Mutating a nanobody against a Methylobacterium DUF3572 family protein

The nanobody (VHH) in this walk-through covers a mostly helical surface on a DUF3572 family protein from an unclassified Methylobacterium. Small and nonpolar residues make up much of the patch, with charged side chains and accessible backbone among them. Every structure and every verdict on binding here comes from computation, and none from experiment.

Target sequence: MNRKSLQDDGSTRATAADHNLAVDVLGWMVADEDRLFPFLNATGLSPEDVRASLSDPAFLVGVLDHVMGDEPVLLACAQGLDIKPERIAAAWRRLSPQQSDEF

Starting nanobody: EVQLVESGGGLVQPGGSLRLSCAASGYISDDYLMGWYRQAPGKGREFVAAILGSGNAFYADSVKGRFTISRDNSKNTVYLQMNSLRAEDTAVYYCAAVDLTSLYYRYWGQGTQVTVSS

Structure prediction before any mutation:
Amino acid sequence: MNRKSLQDDGSTRATAADHNLAVDVLGWMVADEDRLFPFLNATGLSPEDVRASLSDPAFLVGVLDHVMGDEPVLLACAQGLDIKPERIAAAWRRLSPQQSDEF
Amino acid sequence: EVQLVESGGGLVQPGGSLRLSCAASGYISDDYLMGWYRQAPGKGREFVAAILGSGNAFYADSVKGRFTISRDNSKNTVYLQMNSLRAEDTAVYYCAAVDLTSLYYRYWGQGTQVTVSS
Repeated sequence: MNRKSLQDDGSTRATAADHNLAVDVLGWMVADEDRLFPFLNATGLSPEDVRASLSDPAFLVGVLDHVMGDEPVLLACAQGLDIKPERIAAAWRRLSPQQSDEF
Repeated sequence: EVQLVESGGGLVQPGGSLRLSCAASGYISDDYLMGWYRQAPGKGREFVAAILGSGNAFYADSVKGRFTISRDNSKNTVYLQMNSLRAEDTAVYYCAAVDLTSLYYRYWGQGTQVTVSS
């Protein structure tokens, strides 16, 4: 039996599993400097100046933004974590501040 | 400060197995990524495997299915089980630790030689 969240259907609200996945993506990126340095370069951060907070959703969303913005990186990350890319995309959407496209 | 000491390297025939150990001294929290990296002569250092405090592990494509990383927090030790070794696995293997709450902390061991030869 899966231990599911009882908050709703789980498809529209971020969960602890989404946060943990974002941390796994960060770990995957950090594990290989060839993956980490493009992120630091794109954001203008240096390793000495960065203080990551695993509880800071804005930082974790920024990590997912980087991966989602580069399909080869997204696919490599998904393969490295042995998950489907759709799982990463779903976590990214649920963790990002929602901004409706009003019309 | 974290100090890392690798052991378990050696000479082995193709198809053989080795188990590397990395003993850590100092504080290692669940927020540390622990990993194995390798460097063959004349080449850059490359990622092999990493494990998070959660127990989630990930591997380079070249070793997936043959190598297994594991972590024993009670002994402050990380292991790399290497099976089905090939000549291209010959390298100095380094253990590393990264505190994910501060990306500028990265600690390296001195390395242990693995040689796969007939």

Residues are numbered sequentially along each chain, without an antibody numbering scheme. Of the binder's three loops, CDR1 initially meets target G27 and L54, CDR2 covers D24, G27 and L81, and CDR3 spreads from V30 to the stretch between P47 and L54. The framework rests on target A31. Each step mutates the reference, meaning the best design so far, and its mutations carry forward only if the variant becomes the new reference.

Step 1 makes V98W in CDR3, where the valine rests against target V30. Predicted affinity falls. The variant has no reliable modelled pose, which suggests that there is too little room here for tryptophan's double ring.

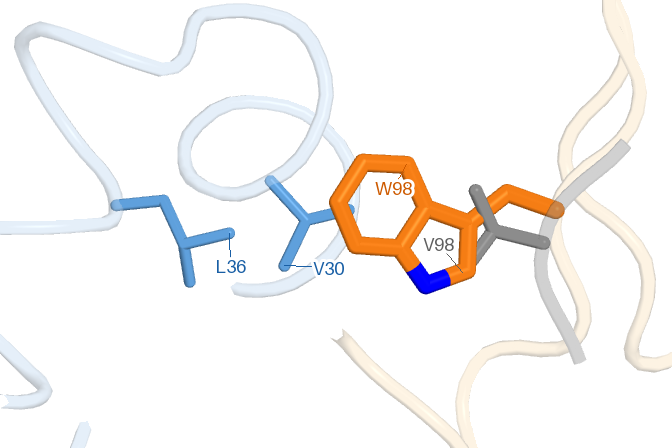
V98W beside target V30 and L36, with the old side chain gray, the new one orange and target residues blue. Throughout, dashed lines are the polar contacts of just the one model drawn; some don't hold up in repeat predictions, and the text doesn't count them.

Step 2 pairs L100F with L103I in CDR3. Both leucines touch target V30, with L100 also reaching target L54 and L103 reaching L36 and V50. Predicted affinity holds about level. The phenylalanine lies against target V23 and G27, and the isoleucine keeps V30 and V50, so one set of nonpolar contacts seems to substitute for another.

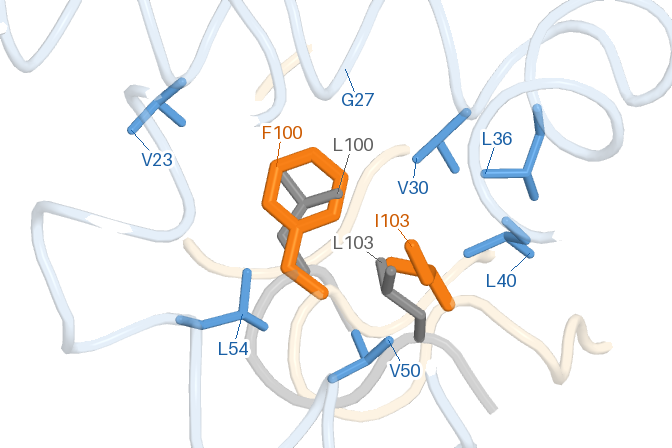
L100F and L103I with target V23, G27, V30, V50 and L54.

Step 3, F58A, removes a CDR2 ring that contacts target G27 and L81. Predicted affinity falls sharply, and the binder cannot be placed with confidence. A lone methyl group is probably too small to support this part of the interface.

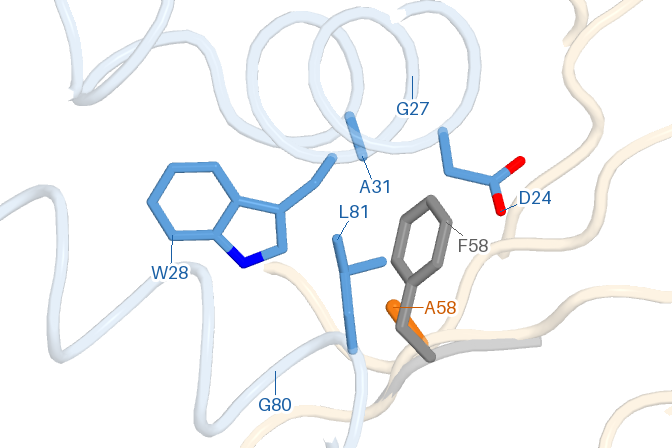
F58A laid onto the reference pose near target G27, W28 and L81.

Step 4 combines F58M, L103M and R106I. Binder F58 touches target G27 and L81, and binder L103 touches V30, L36 and V50. In CDR3, R106 forms a salt bridge with target E33 and a hydrogen bond to the V30 backbone. The result is a large fall in predicted affinity, with no dependable pose. Isoleucine cannot make either of the arginine's polar bonds, though the methionines may share the blame.

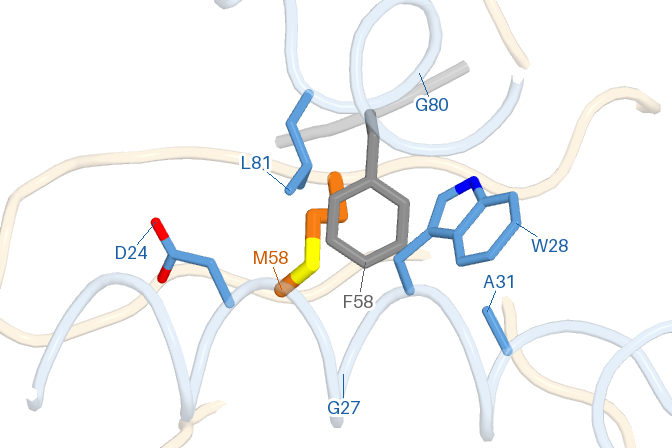
F58M near target G27, W28 and L81.

Step 5 replaces three leucines through L33Y, L100I and L103G. The first, in CDR1, lies on target G27, while the others cover V30, L36, V50 and L54. Predicted affinity falls steeply, leaving the pose uncertain. Glycine removes a nonpolar side chain and tyrosine could crowd the target helix, but the effects cannot be separated.

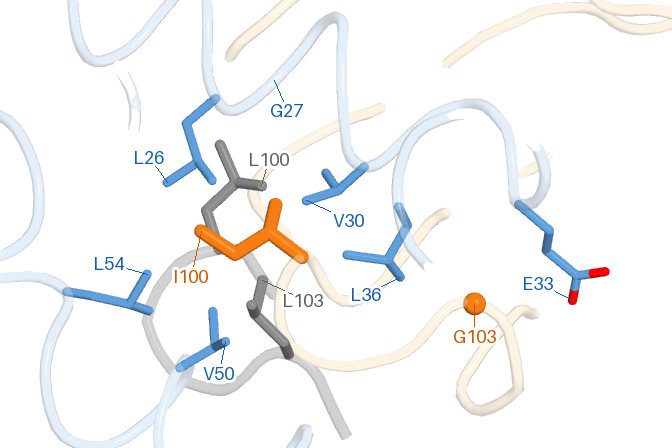
L100I and L103G among target V30, L36, V50 and L54.

Step 6 makes F58V, again replacing the ring on target G27 and L81. Predicted affinity rises, and this variant becomes the reference. The valine only grazes target W28, G80 and L81. Nearby, binder L52 gains contact with target G27, and binder S54 hydrogen bonds to D24, although binder N56 loses its packing on D24 and K64 its bond to the target Q79 backbone. Valine may let CDR2 settle better than phenylalanine does while supplying bulk that alanine lacks.

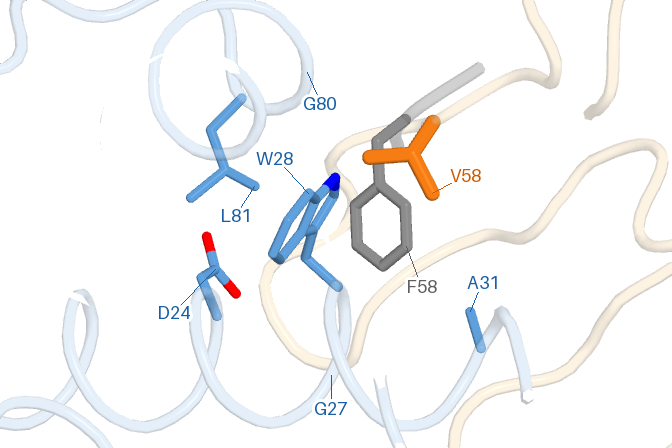
F58V with target D24, G27, W28, G80 and L81.

Step 7 introduces L52T and S54T in CDR2. The leucine lies against target D24 and G27, and the serine hydrogen bonds to D24. Predicted affinity falls a long way, and no convincing pose emerges. Threonine branches close to the backbone, which may suit one or both sites poorly, and it lacks leucine's nonpolar reach.

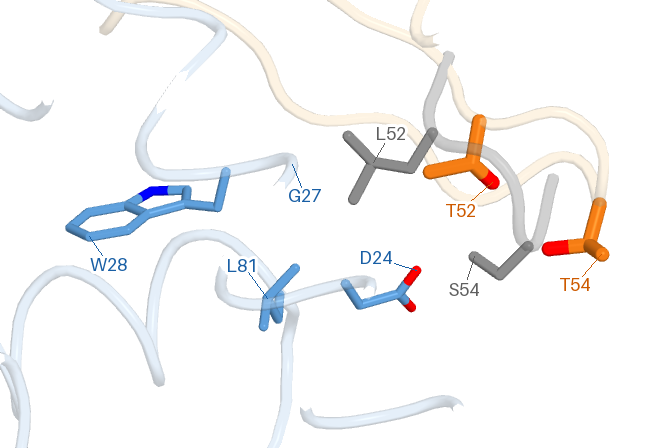
L52T and S54T laid onto the reference pose beside target D24 and G27.

Step 8 joins D31V in CDR1 to L103Y. The aspartate touches target L54, and in this reference the leucine touches target V50 and F59. A steep fall in predicted affinity follows, with no trustworthy pose. Tyrosine may be too large and polar for the leucine's site, although a cost from D31V cannot be excluded.

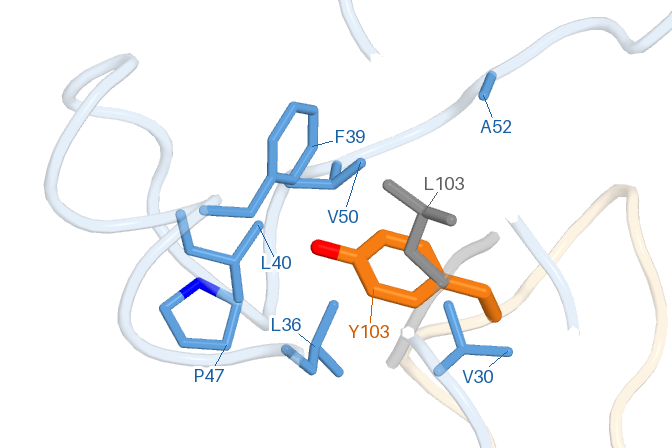
L103Y laid onto the reference pose among target V30, L36, L40 and V50.

Step 9 tries D31Y alone, at the same contact with target L54. Predicted affinity is essentially unchanged, so the reference stays. The ring reaches target V23 as well as L54, a reminder that added contact need not improve a design.

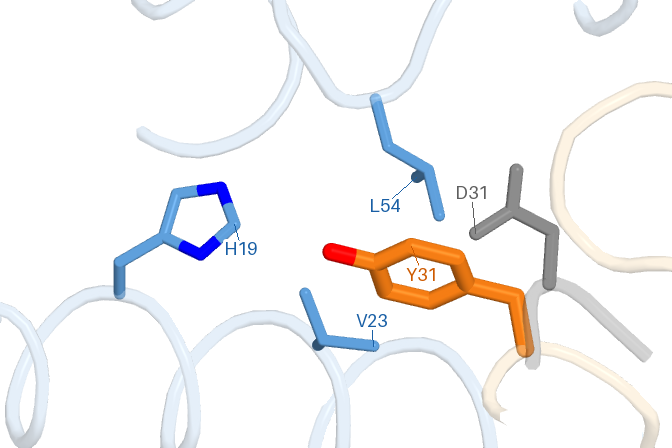
D31Y near target H19, V23 and L54.

Step 10 repeats D31Y and adds N56R in CDR2. The aspartate rests on target L54, and the asparagine hydrogen bonds to target D24. Predicted affinity rises, and both mutations enter the reference. The tyrosine keeps the L54 contact. The arginine forms a salt bridge with D24, lies along target L81 and hydrogen bonds to its backbone. Since D31Y alone makes little difference, the gain probably comes from arginine, whose charge and length let it engage both target residues.

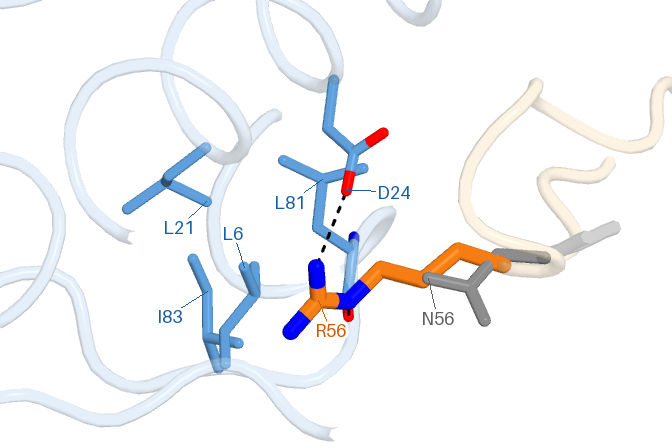
N56R with target D24, L81 and I83.

Step 11 swaps the leucine on target D24 and G27 for its isomer through L52I. Predicted affinity falls. Isoleucine keeps both contacts, and new hydrogen bonds even appear from binder S54 to target D24 and from binder T101 to target R51. The contacts do not explain this loss.

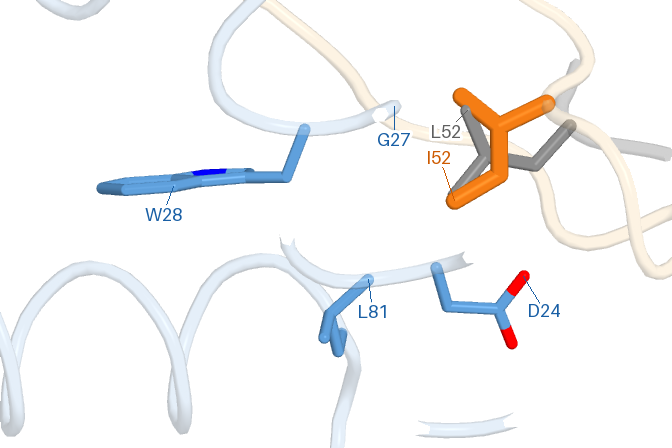
L52I beside target D24, G27, W28 and L81.

Step 12 makes Y31A and S102H. The tyrosine leans on target L54, while the CDR3 serine only brushes target R51. Here predicted affinity falls. The binder shifts, with the alanine just reaching target A58 and the histidine just reaching target D65. Binder L33 and L100 lose their contacts with target G27 and V30, respectively. That lost packing may be the cost, but either mutation could cause the shift.

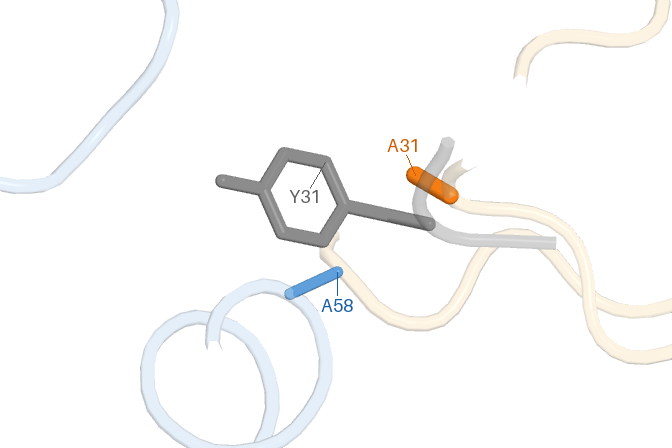
Y31A near target A58, with the old binder laid onto the new pose.

Step 13 combines L103I, at the contact with target V30 and V50, and Y104H, whose tyrosine sits on target P47. Predicted affinity barely moves, and neither mutation is kept. These contacts all persist, plausibly because one nonpolar chain replaces another and one ring replaces another.

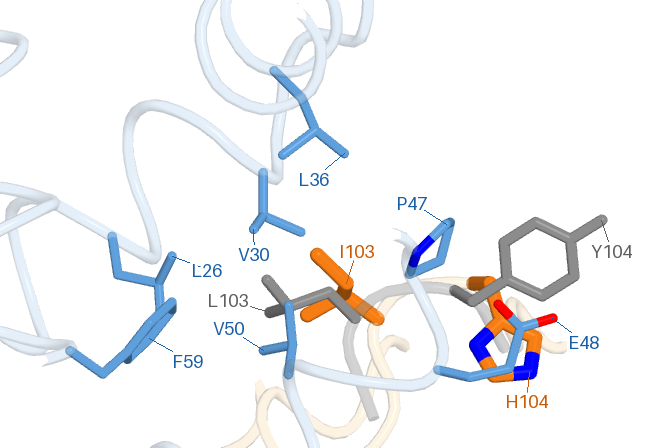
L103I and Y104H with target V30, P47 and V50.

Step 14 brings together Y59R, L103T and R106Y. Binder Y59 skims target R35, the leucine touches V30 and V50, and the arginine bonds to E33 and the V30 backbone. Predicted affinity falls heavily, and the pose is unresolved. As in step 4, losing the salt bridge is a possible cause, but so is a polar threonine in a nonpolar site, and Y59R is untested alone.

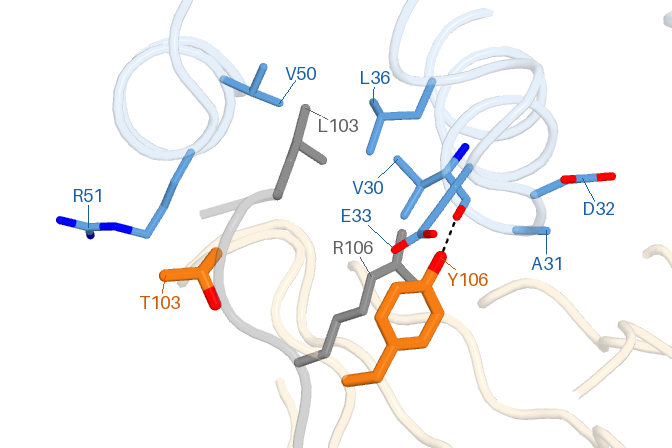
L103T and R106Y near target V30, E33 and V50.

Step 15 alters CDR2 with S54N, G55L and R56F. The serine and arginine both bond to target D24, the arginine also holds L81, and the glycine has no consistent partner. There is a large fall in predicted affinity, with no well-defined pose. Phenylalanine cannot pair with the aspartate's charge, and replacing glycine may also strain the loop.

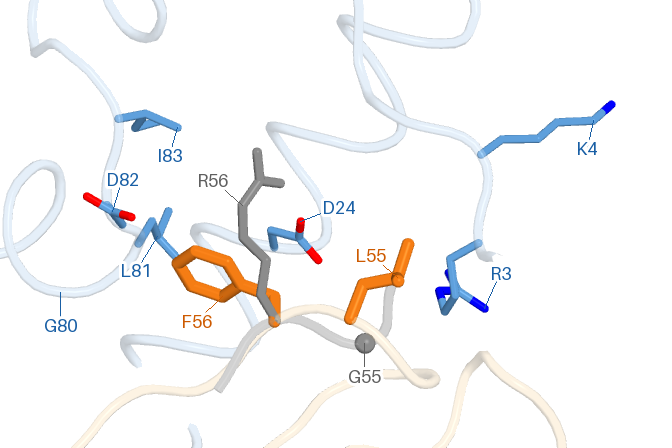
G55L and R56F laid onto the reference pose near target D24 and L81.

Step 16 makes T101S, S102D and L103I in CDR3. The threonine touches target L54, the serine lightly meets R51, and the leucine covers V30 and V50. Predicted affinity rises, and all three join the reference. Binder S101 and I103 preserve their predecessors' contacts, while D102 forms a salt bridge with target R51. Binder Y104 adds contacts with target S46 and V50 and a hydrogen bond to the L45 backbone. The new charge pair is a likely contributor, though no variant isolates it.

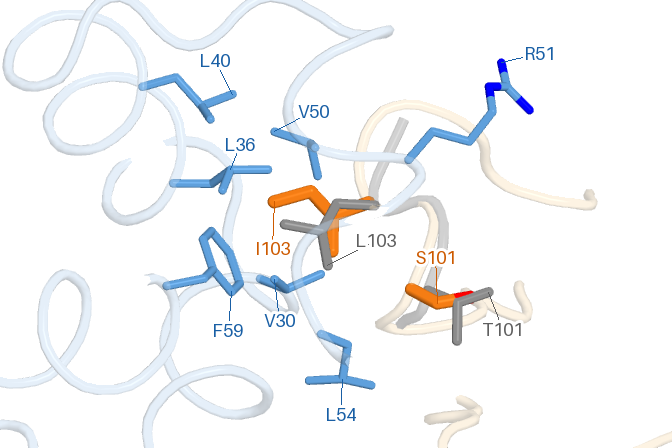
T101S and L103I with target V30, V50, R51 and L54.

Step 17 pairs L52Y with Y104A. The leucine lies on target D24 and G27, while the tyrosine nestles among target L40, S46, P47 and V50 and bonds to the L45 backbone. Predicted affinity falls. In a shifted pose, binder Y52 additionally reaches target W28 and L81, but A104 makes no lasting contact and framework Y37 lets go of target A31. These losses seem to outweigh the gains, though neither mutation can be blamed alone.

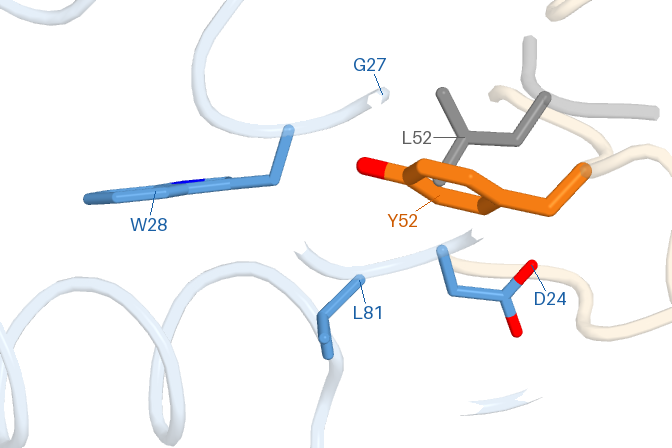
L52Y beside target D24, G27, W28 and L81.

The best design overall is the reference from step 16, carrying D31Y, N56R, F58V, T101S, S102D and L103I. Its predicted affinity is far above that of the starting nanobody, and its interface is modelled with confidence.

Final nanobody: EVQLVESGGGLVQPGGSLRLSCAASGYISDYYLMGWYRQAPGKGREFVAAILGSGRAVYADSVKGRFTISRDNSKNTVYLQMNSLRAEDTAVYYCAAVDLSDIYYRYWGQGTQVTVSS

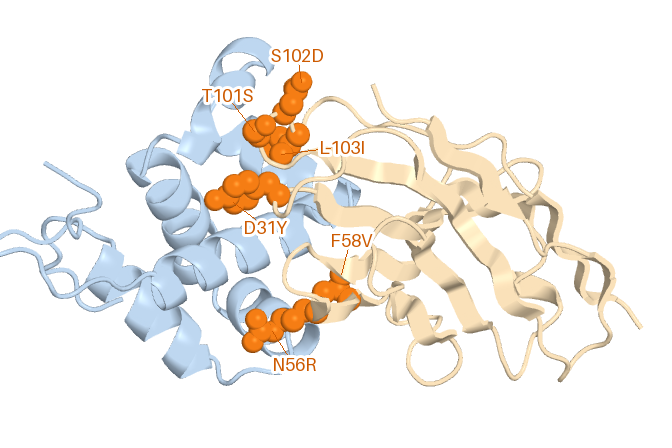
The final complex, with the target pale blue, the binder pale orange and side chains that differ from the start as orange spheres.

The predictions favor a binder that covers target G27, V30 and V50 with moderately sized nonpolar side chains: leucine at binder 33 and 52, valine at 98, leucine or perhaps phenylalanine at 100, and leucine or isoleucine at 103. Valine is the best residue tried at binder 58, beside target W28. Aromatic rings sit around this core, with framework Y37 and F47 on target A31 and binder Y104 on P47, while tyrosine at binder 31 appears optional. Polar partners complete the interface, with binder S54 and R56 on target D24, binder D102 on target R51, and binder R106 on target E33.

The predictions argue most directly against tryptophan at binder 98, alanine at 58 and isoleucine at 52. Less certainly, because the mutations come in groups, they disfavor glycine, threonine or tyrosine at 103, alanine at 104, and loss of the arginine at 56 or 106.